User: What surface does this antibody Fv cover on its target, a carrier domain-containing protein from Actinomycetes?

Target: MDHDEALEKVKESILRVVPDADFTRLSPDEPLRETLDIDSMDFLGIVEVLIERTGLRIDEDDYPHLATLSSSADFLVTHGA

Starting Fv: VH: QVQLQESGPGLVKPSETLSLTCTVSGFSVTKFEWHWVRQAPGKGLEWLGVIDRDGDTYYNTPFTSRLTISVDTSKNQFSLKLSSVTAADTAVYYCARGAGSRLGHWGQGTLVTVSS VL: EIVLTQSPDFQSVTPKEKVTITCRASQSVDIRLHWYQQKPDQSPKLLIKHASNLASGIPSRFSGSGSGTDFTLTINSLEAEDAATYYCQQYSNGRLTFGQGTKLEIK

Computed backbone of the complex, before any changes:
């Protein structure tokens, strides 16, 4: 999976939980949760969707790697299935 | 911690302009959409309008000729002006932060009475 | 303009009862329908997002369902602190509307 494919999977997973997320004004390196107003319940839901779609193990130690669109895509590429 | 606080005169005379300011703490006013909502005593919530990140405004139809919403980035504030007020404009006025389609953060509200 | 119609306007309720409030949209809003709780003398608080997703800090006795035009808010074992007015809300094309509200009071 290349970085562009990973980025699209991240966006699709966010949209499953936050259907009104607007990525047109979000820089890939901006903090996701603050910029999209994602609360802790949303974030946990997004992690669950990522696990479901990728088969990866994602635990609390991995959450700092999911802070931005770019870092989330990098995480998927590095750990990809 | 995000906080919104409305301020302005609690009493406005008929035919004059109602003017309110919302002071935003904990994040930049430039990153979100900013709404005004009011509630007449004993009545439901009525959306007035929004100013988006680009400075574009969208007003509820009955208010398009009387309402102005603006942002002051230097003070981290946004404002409401409602001209030619009548007693029907007596309400609690709320400012709120919009994200996508929802209003997650609200001010405490301020009562504005329109009376002679 | 999209009109949101809530039912009932008012309901007197007993603690531990199941309470159901409905919201009907005049045209489809998909799942972009949100619920707010407003207690007396307080600001509205976001309760449920996108028809069914609880906001952080909201007790699990609250749930939401629906899509398109017909939406339901359920309180599965009412507590006295749930006495409030509930509003549904939609937002499309830069324009936001609220339902007229449903007031719940304790018997």
């Amino acid at each position: 999976m290349d970085h562009d494919e990973a980025l699209e999977k991240v966006k699709e997973s966010i949209l499953r939980v936050v259907p009104d997320a607007d990525f047109t004004r979000l820089s890939p390196d901006e903090p996701l949760r603050e910029t999209l107003d994602i609360d802790s319940m949303d974030f946990l839901g997004i992690v669950e969707v990522l696990i479901e779609r990728t088969g990866l193990r994602i635990d609390e130690d991995d959450y700092p790697h999911l802070a931005t669109l770019s870092s989330s895509a990098d995480f998927l590429v590095t750990h990809g299935a | 911690q995000v906080q919104l606080q409305e301020s302005g005169p609690g009493l406005v005379k008929p035919s004059e302009t109602l003017s309110l300011t919302c002071t935003v703490s904990g994040f930049s006013v430039t990153k979100f959409e900013w709404h005004w909502v009011r509630q007449a005593p004993g009545k439901g919530l009525e959306w007035l309008g929004v100013i988006d990140r680009d400075g574009d405004t969208y007003y509820n139809t009955p208010f398009t000729s009387r309402l102005t919403i603006s942002v002051d980035t230097s003070k981290n504030q946004f404002s409401l002006k409602l001209s030619s007020v009548t007693a029907a404009d007596t309400a609690v006025y709320y400012c709120a932060r919009g994200a996508g389609s929802r209003l997650g953060h609200w001010g405490q509200g301020t009562l504005v009475t329109v009376s002679s | 303009e999209i009109v949101l119609t809530q039912s009932p306007d008012f309901q007197s309720v007993t603690p531990k009862e199941k309470v159901t409030i409905t919201c009907r949209a005049s045209q489809s809003v998909d799942i972009r329908l949100h619920w707010y709780q407003q207690k007396p003398d307080q600001s509205p608080k976001l309760l449920i997002k996108h028809a069914s997703n609880l906001a952080s800090g909201i007790p699990s006795r609250f749930s939401g369902s629906g899509s398109g035009t017909d939406f339901t808010l359920t309180i599965n074992s009412l507590e006295a602190e749930d006495a409030a007015t509930y509003y549904c809300q939609q937002y499309s094309n830069g324009r936001l509307t609220f339902g007229q509200g449903t007031k719940l009071e304790i018997k």

Advisor: It covers an acidic patch, mainly V17 to R25 and E30 to D42. Numbering is sequential along each chain, and residues without a chain label are the target's. All structures and outcomes here are predictions, with no measured affinities behind them.

User: What do heavy-chain G100Q and G104R do? The first glycine grazes D20; the second has no steady contact.

Advisor: This candidate comes out ahead in the prediction and becomes the parent for subsequent mutations. The glutamine hydrogen-bonds to the D22 backbone, and the arginine forms salt bridges with D37 and D39. Added reach and complementary charge probably help, though neither mutation is isolated.

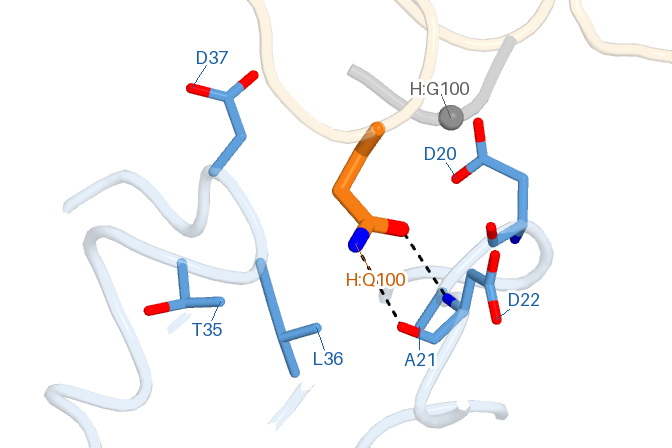
Heavy-chain G100Q near D22, L36 and D37, with the old side chain gray, the new orange and the target blue. These views use one predicted model apiece and draw its polar contacts as dashes; the text counts only contacts that most of the models share.

User: And heavy-chain A99R and S101T with light-chain R32L? The alanine brushes E34, T35 and D37, the serine brushes D20, and the arginine bonds to D20's backbone.

Advisor: They come out ahead and are kept. The new arginine pairs with D22 and bonds to the D22 and T35 backbones, threonine hydrogen-bonds to D20, and leucine rests against D20. The added polar contacts plausibly suit these acidic loops.

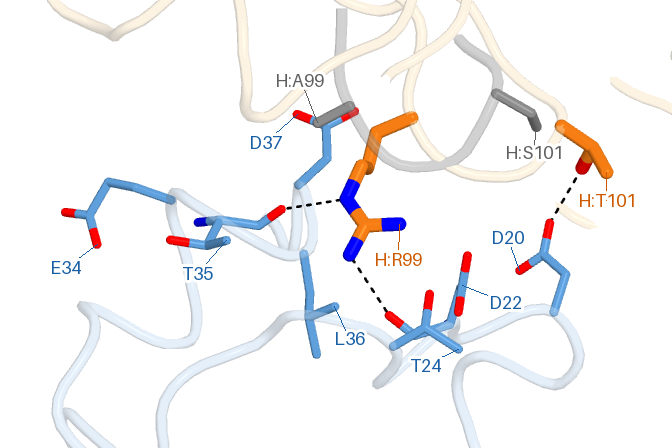
Heavy-chain A99R and S101T near D20, D22 and T35.

User: What about heavy-chain R53L with light-chain I31Y and A55S? The arginine engages D22 and T24 close to R25, isoleucine touches P19, and alanine skims D39 and M41.

Advisor: The prediction puts this candidate ahead, making it the parent. Leucine lies against R25, tyrosine has no steady contact, and serine changes little. Relieving repulsion between the two arginines may contribute.

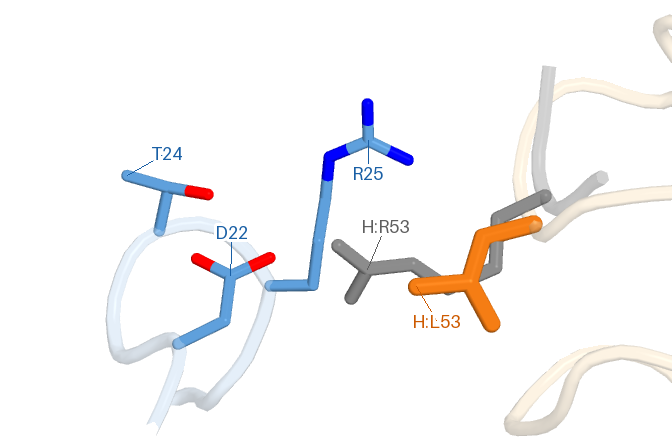
Heavy-chain R53L near D22, T24 and R25.

User: Heavy-chain T101S with light-chain Y31K and L32I? Threonine and leucine contact D20, while tyrosine has no partner.

Advisor: It comes out about level, so the parent stays. Serine keeps a hydrogen bond to D20 and isoleucine keeps the packing, which may explain the tolerance. Lysine finds no partner either.

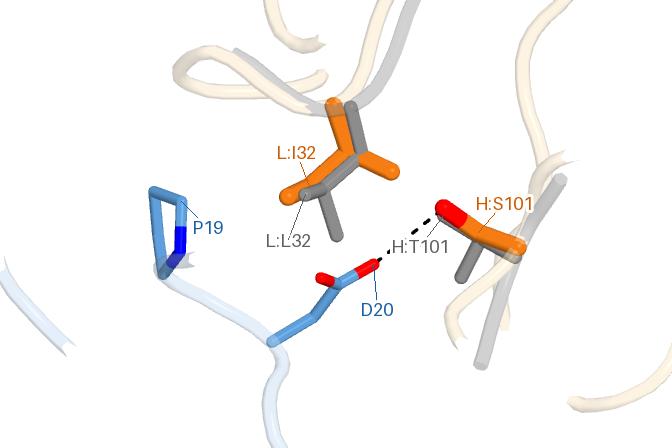
Light-chain L32I and heavy-chain T101S beside P19 and D20.

User: Heavy-chain L53V and Q100S with light-chain K49R? Leucine touches R25, glutamine spans D20, A21 and L36, and lysine pairs with D39 and D42.

Advisor: This falls far behind in the prediction. Valine and arginine preserve their contacts, but serine reaches only D20. Losing glutamine's link between the two target stretches is a likely cost.

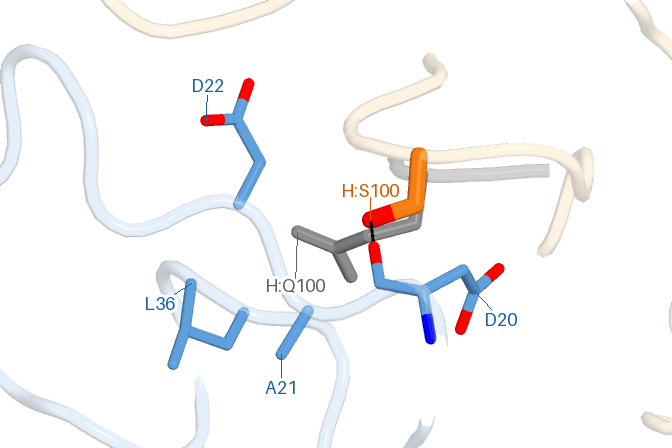
Heavy-chain Q100S near D20, A21 and L36.

User: How do heavy-chain R102V and R104Y fare? The first arginine holds D20 and the L36 and D37 backbones; the second pairs with D37 and touches D39.

Advisor: They come out far behind, with no reliable placement on the target. Removing two positive charges facing aspartates is the probable cause.

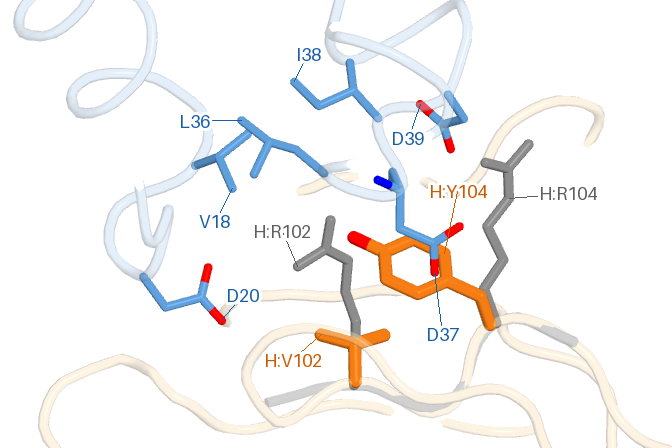
Heavy-chain R102V and R104Y laid onto the parent's pose, near D20, D37 and D39.

User: Light-chain L32S and S55R? Leucine rests on D20, and serine lightly meets D39 and M41.

Advisor: The pair lands far behind in the prediction, and its binding geometry is uncertain. Lost leucine packing or crowding by arginine could be responsible.

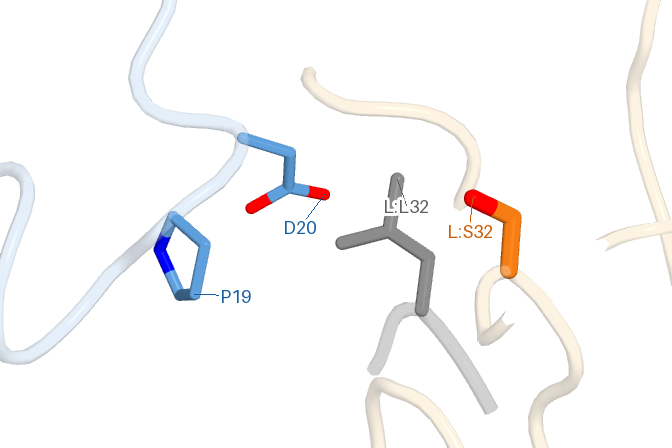
Light-chain L32S beside P19 and D20.

User: Heavy-chain W34V and Y58H, where neither residue steadily touches the target?

Advisor: This candidate comes out ahead and becomes the parent. Neither replacement makes steady contact, so the contacts do not explain the gain.

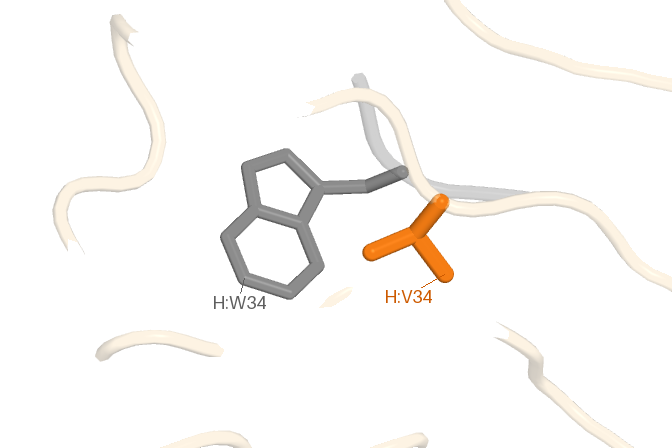
Heavy-chain W34V, with no target residue close enough to draw.

User: Heavy-chain Q100S and T101Y with light-chain N53Y? Glutamine bonds to the D22 and L36 backbones, threonine to D20, and asparagine to the V17 backbone.

Advisor: The prediction leaves it far behind. Serine reaches only D20, the heavy-chain tyrosine loses contact, and the light-chain tyrosine merely leans on V17. Heavy-chain R102 also loses its backbone bonds, suggesting a disrupted network.

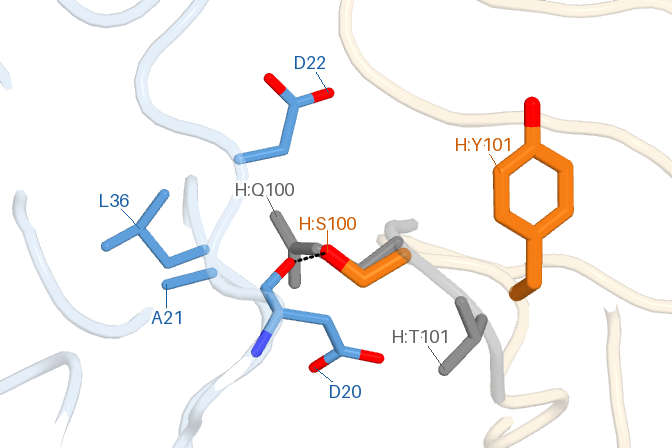
Heavy-chain Q100S and T101Y near D20, D22 and L36.

User: Heavy-chain L53A with light-chain H50F? Leucine contacts R25; histidine covers V18 to D20 and hydrogen-bonds to D20.

Advisor: It comes out behind. Alanine hardly reaches R25, and phenylalanine keeps the packing but cannot supply the hydrogen bond. Either loss could matter.

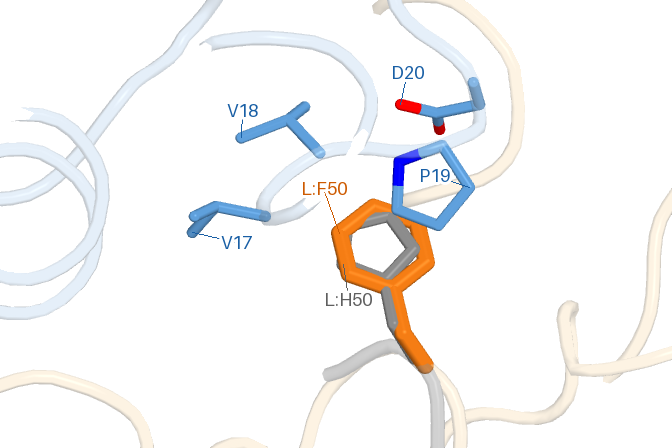
Light-chain H50F against V18, P19 and D20.

User: Heavy-chain R104K with light-chain L32H and S56F? Arginine contacts D37 and D39, leucine covers P19 and D20, and serine hydrogen-bonds along D39 to M41.

Advisor: Together they finish far behind in the prediction. Histidine retains the packing, but lysine loses the D37 salt bridge and phenylalanine the bonds to S40 and M41. Those polar losses probably hurt.

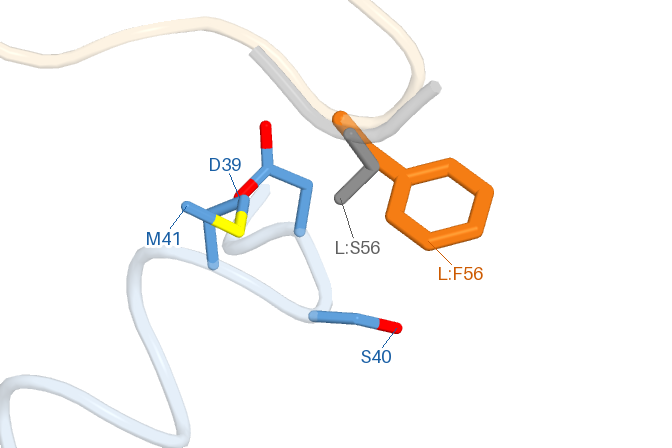
Light-chain S56F beside D39, S40 and M41.

User: And heavy-chain R104K with light-chain L32V, starting from those same contacts?

Advisor: This comes out behind. Lysine touches D37 without a salt bridge, and valine loses P19. Charge alone seems not to replace arginine's broad, hydrogen-bonding tip, though valine may share the blame.

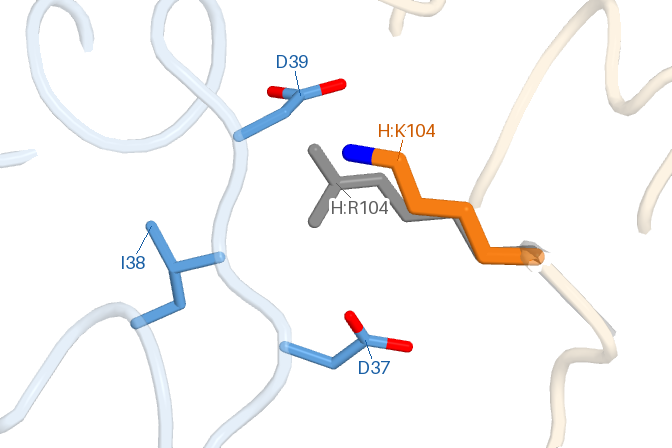
Heavy-chain R104K near D37 and D39.

User: Heavy-chain L53K with light-chain S55W? Leucine sits against R25, and serine skims D39 and M41.

Advisor: Far behind the parent is where the prediction puts it. Lysine gains a D22 salt bridge and tryptophan meets D39, but heavy-chain R104 loses its D37 bridge and D39 contact. The bulky ring may displace it.

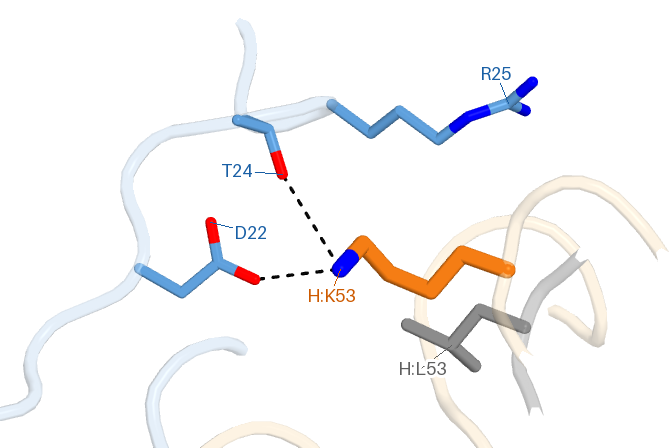
Heavy-chain L53K near D22, T24 and R25.

User: Heavy-chain R102K and H105K? Arginine links D20 to the L36 and D37 backbones, while histidine grazes D37.

Advisor: The candidate comes out behind. The first lysine engages only D37, and the second has no steady partner. Arginine's ability to bond in several directions is probably missed.

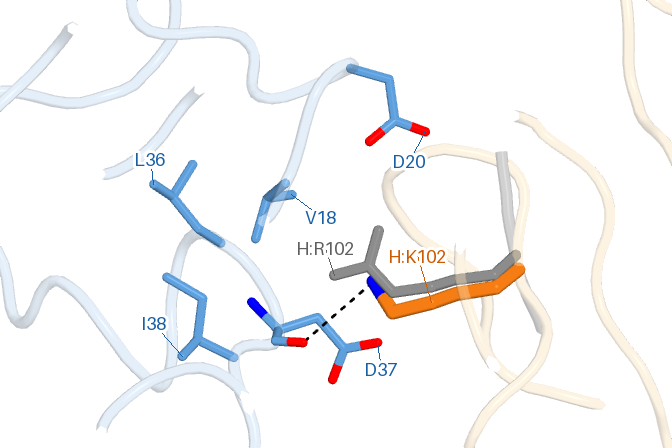
Heavy-chain R102K near D20, L36 and D37.

User: Heavy-chain Q100H with light-chain L32Y and N53V? Glutamine bonds to D22 and L36, leucine covers P19 and D20, and asparagine bonds to V17.

Advisor: In the prediction, this trails far behind. Histidine keeps the L36 bond but loses D22, tyrosine loses P19, and valine loses V17. Heavy-chain R102 sheds its backbone bonds too, so weakened backbone recognition is a plausible cause.

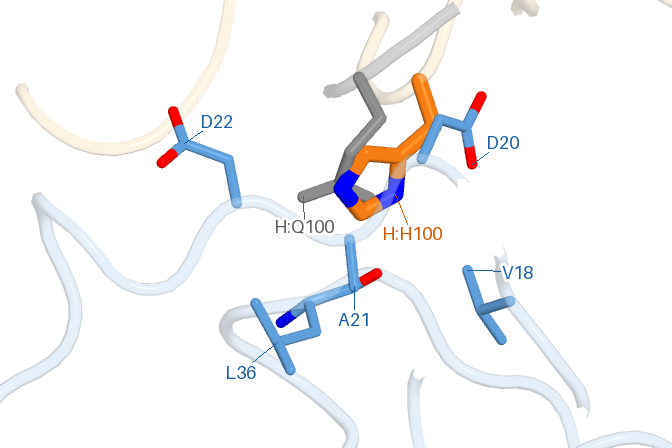
Heavy-chain Q100H near D20, D22 and L36.

User: Heavy-chain K31R and L53D with light-chain L32V? Lysine engages R25 and E30, the first leucine R25, and the second P19 and D20.

Advisor: It comes out far behind. Arginine preserves lysine's contacts and aspartate pairs with R25, but valine scarcely reaches D20. Lost packing, or extra negative charge near an acidic surface, may outweigh the new bridge.

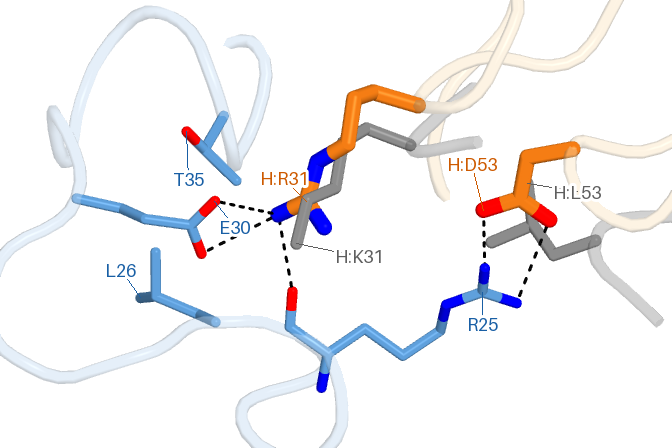
Heavy-chain K31R and L53D near R25 and E30.

User: Heavy-chain R99P and R102K with light-chain S55V? The first arginine bonds to D22 and T35, the second to D20, L36 and D37, and serine brushes D39 and M41.

Advisor: The prediction places it far behind. Proline only rests on D37, lysine grazes D20, and valine grazes D39. Losing both arginines' hydrogen bonds is the likely reason.

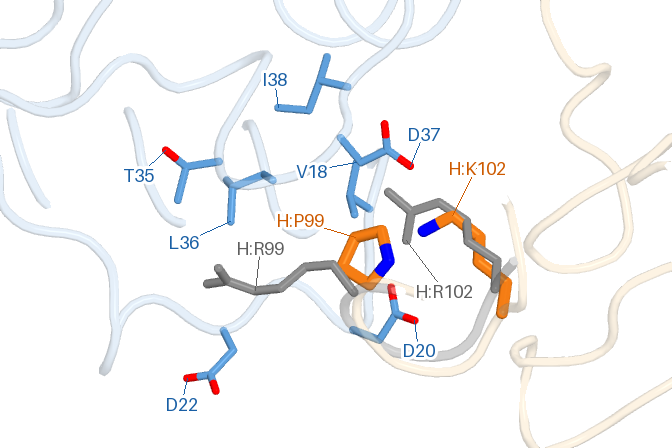
Heavy-chain R99P and R102K near D20, D22, T35 and D37.

User: Which design is best overall?

Advisor: The one carrying heavy-chain W34V, R53L, Y58H, A99R, G100Q, S101T and G104R, with light-chain I31Y, R32L and A55S. It comes out far ahead of the start in the prediction, with a confidently modelled interface.

Its sequence: VH: QVQLQESGPGLVKPSETLSLTCTVSGFSVTKFEVHWVRQAPGKGLEWLGVIDLDGDTHYNTPFTSRLTISVDTSKNQFSLKLSSVTAADTAVYYCARGRQTRLRHWGQGTLVTVSS VL: EIVLTQSPDFQSVTPKEKVTITCRASQSVDYLLHWYQQKPDQSPKLLIKHASNLSSGIPSRFSGSGSGTDFTLTINSLEAEDAATYYCQQYSNGRLTFGQGTKLEIK

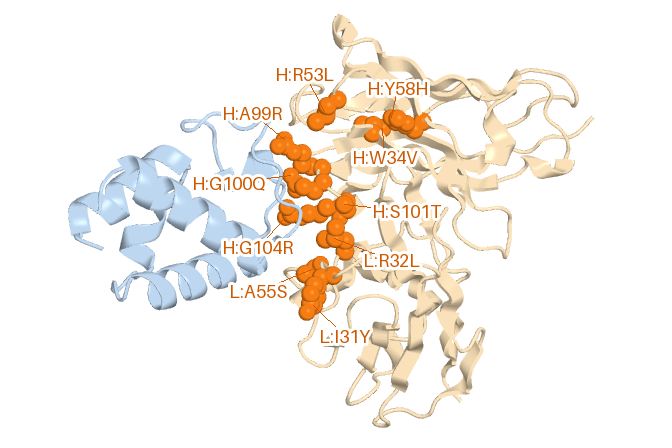
The final complex, with the target pale blue, the binder pale orange and mutated side chains as orange spheres.

User: What does this target want from a binder?

Advisor: The predictions favor a CDR-H3 that ties the D20 loop to the stretch from T35 to D39. That means long hydrogen-bond donors at heavy-chain R99, Q100, R102 and R104, engaging aspartates and backbone, plus a small hydroxyl side chain at heavy-chain 101.

Around it, they favor leucine packing at heavy-chain 53 and light-chain 32, and hydrogen bonds from light-chain H50, N53 and S56. The best design also keeps salt bridges from heavy-chain K31, D54 and R97 and light-chain K49.

They argue against replacing the CDR-H3 arginines, even with lysine at heavy-chain 102 or 104, shortening heavy-chain Q100, or adding bulk at heavy-chain 101 or light-chain 55 and 56. Because every candidate combines mutations, each single-position preference remains an inference.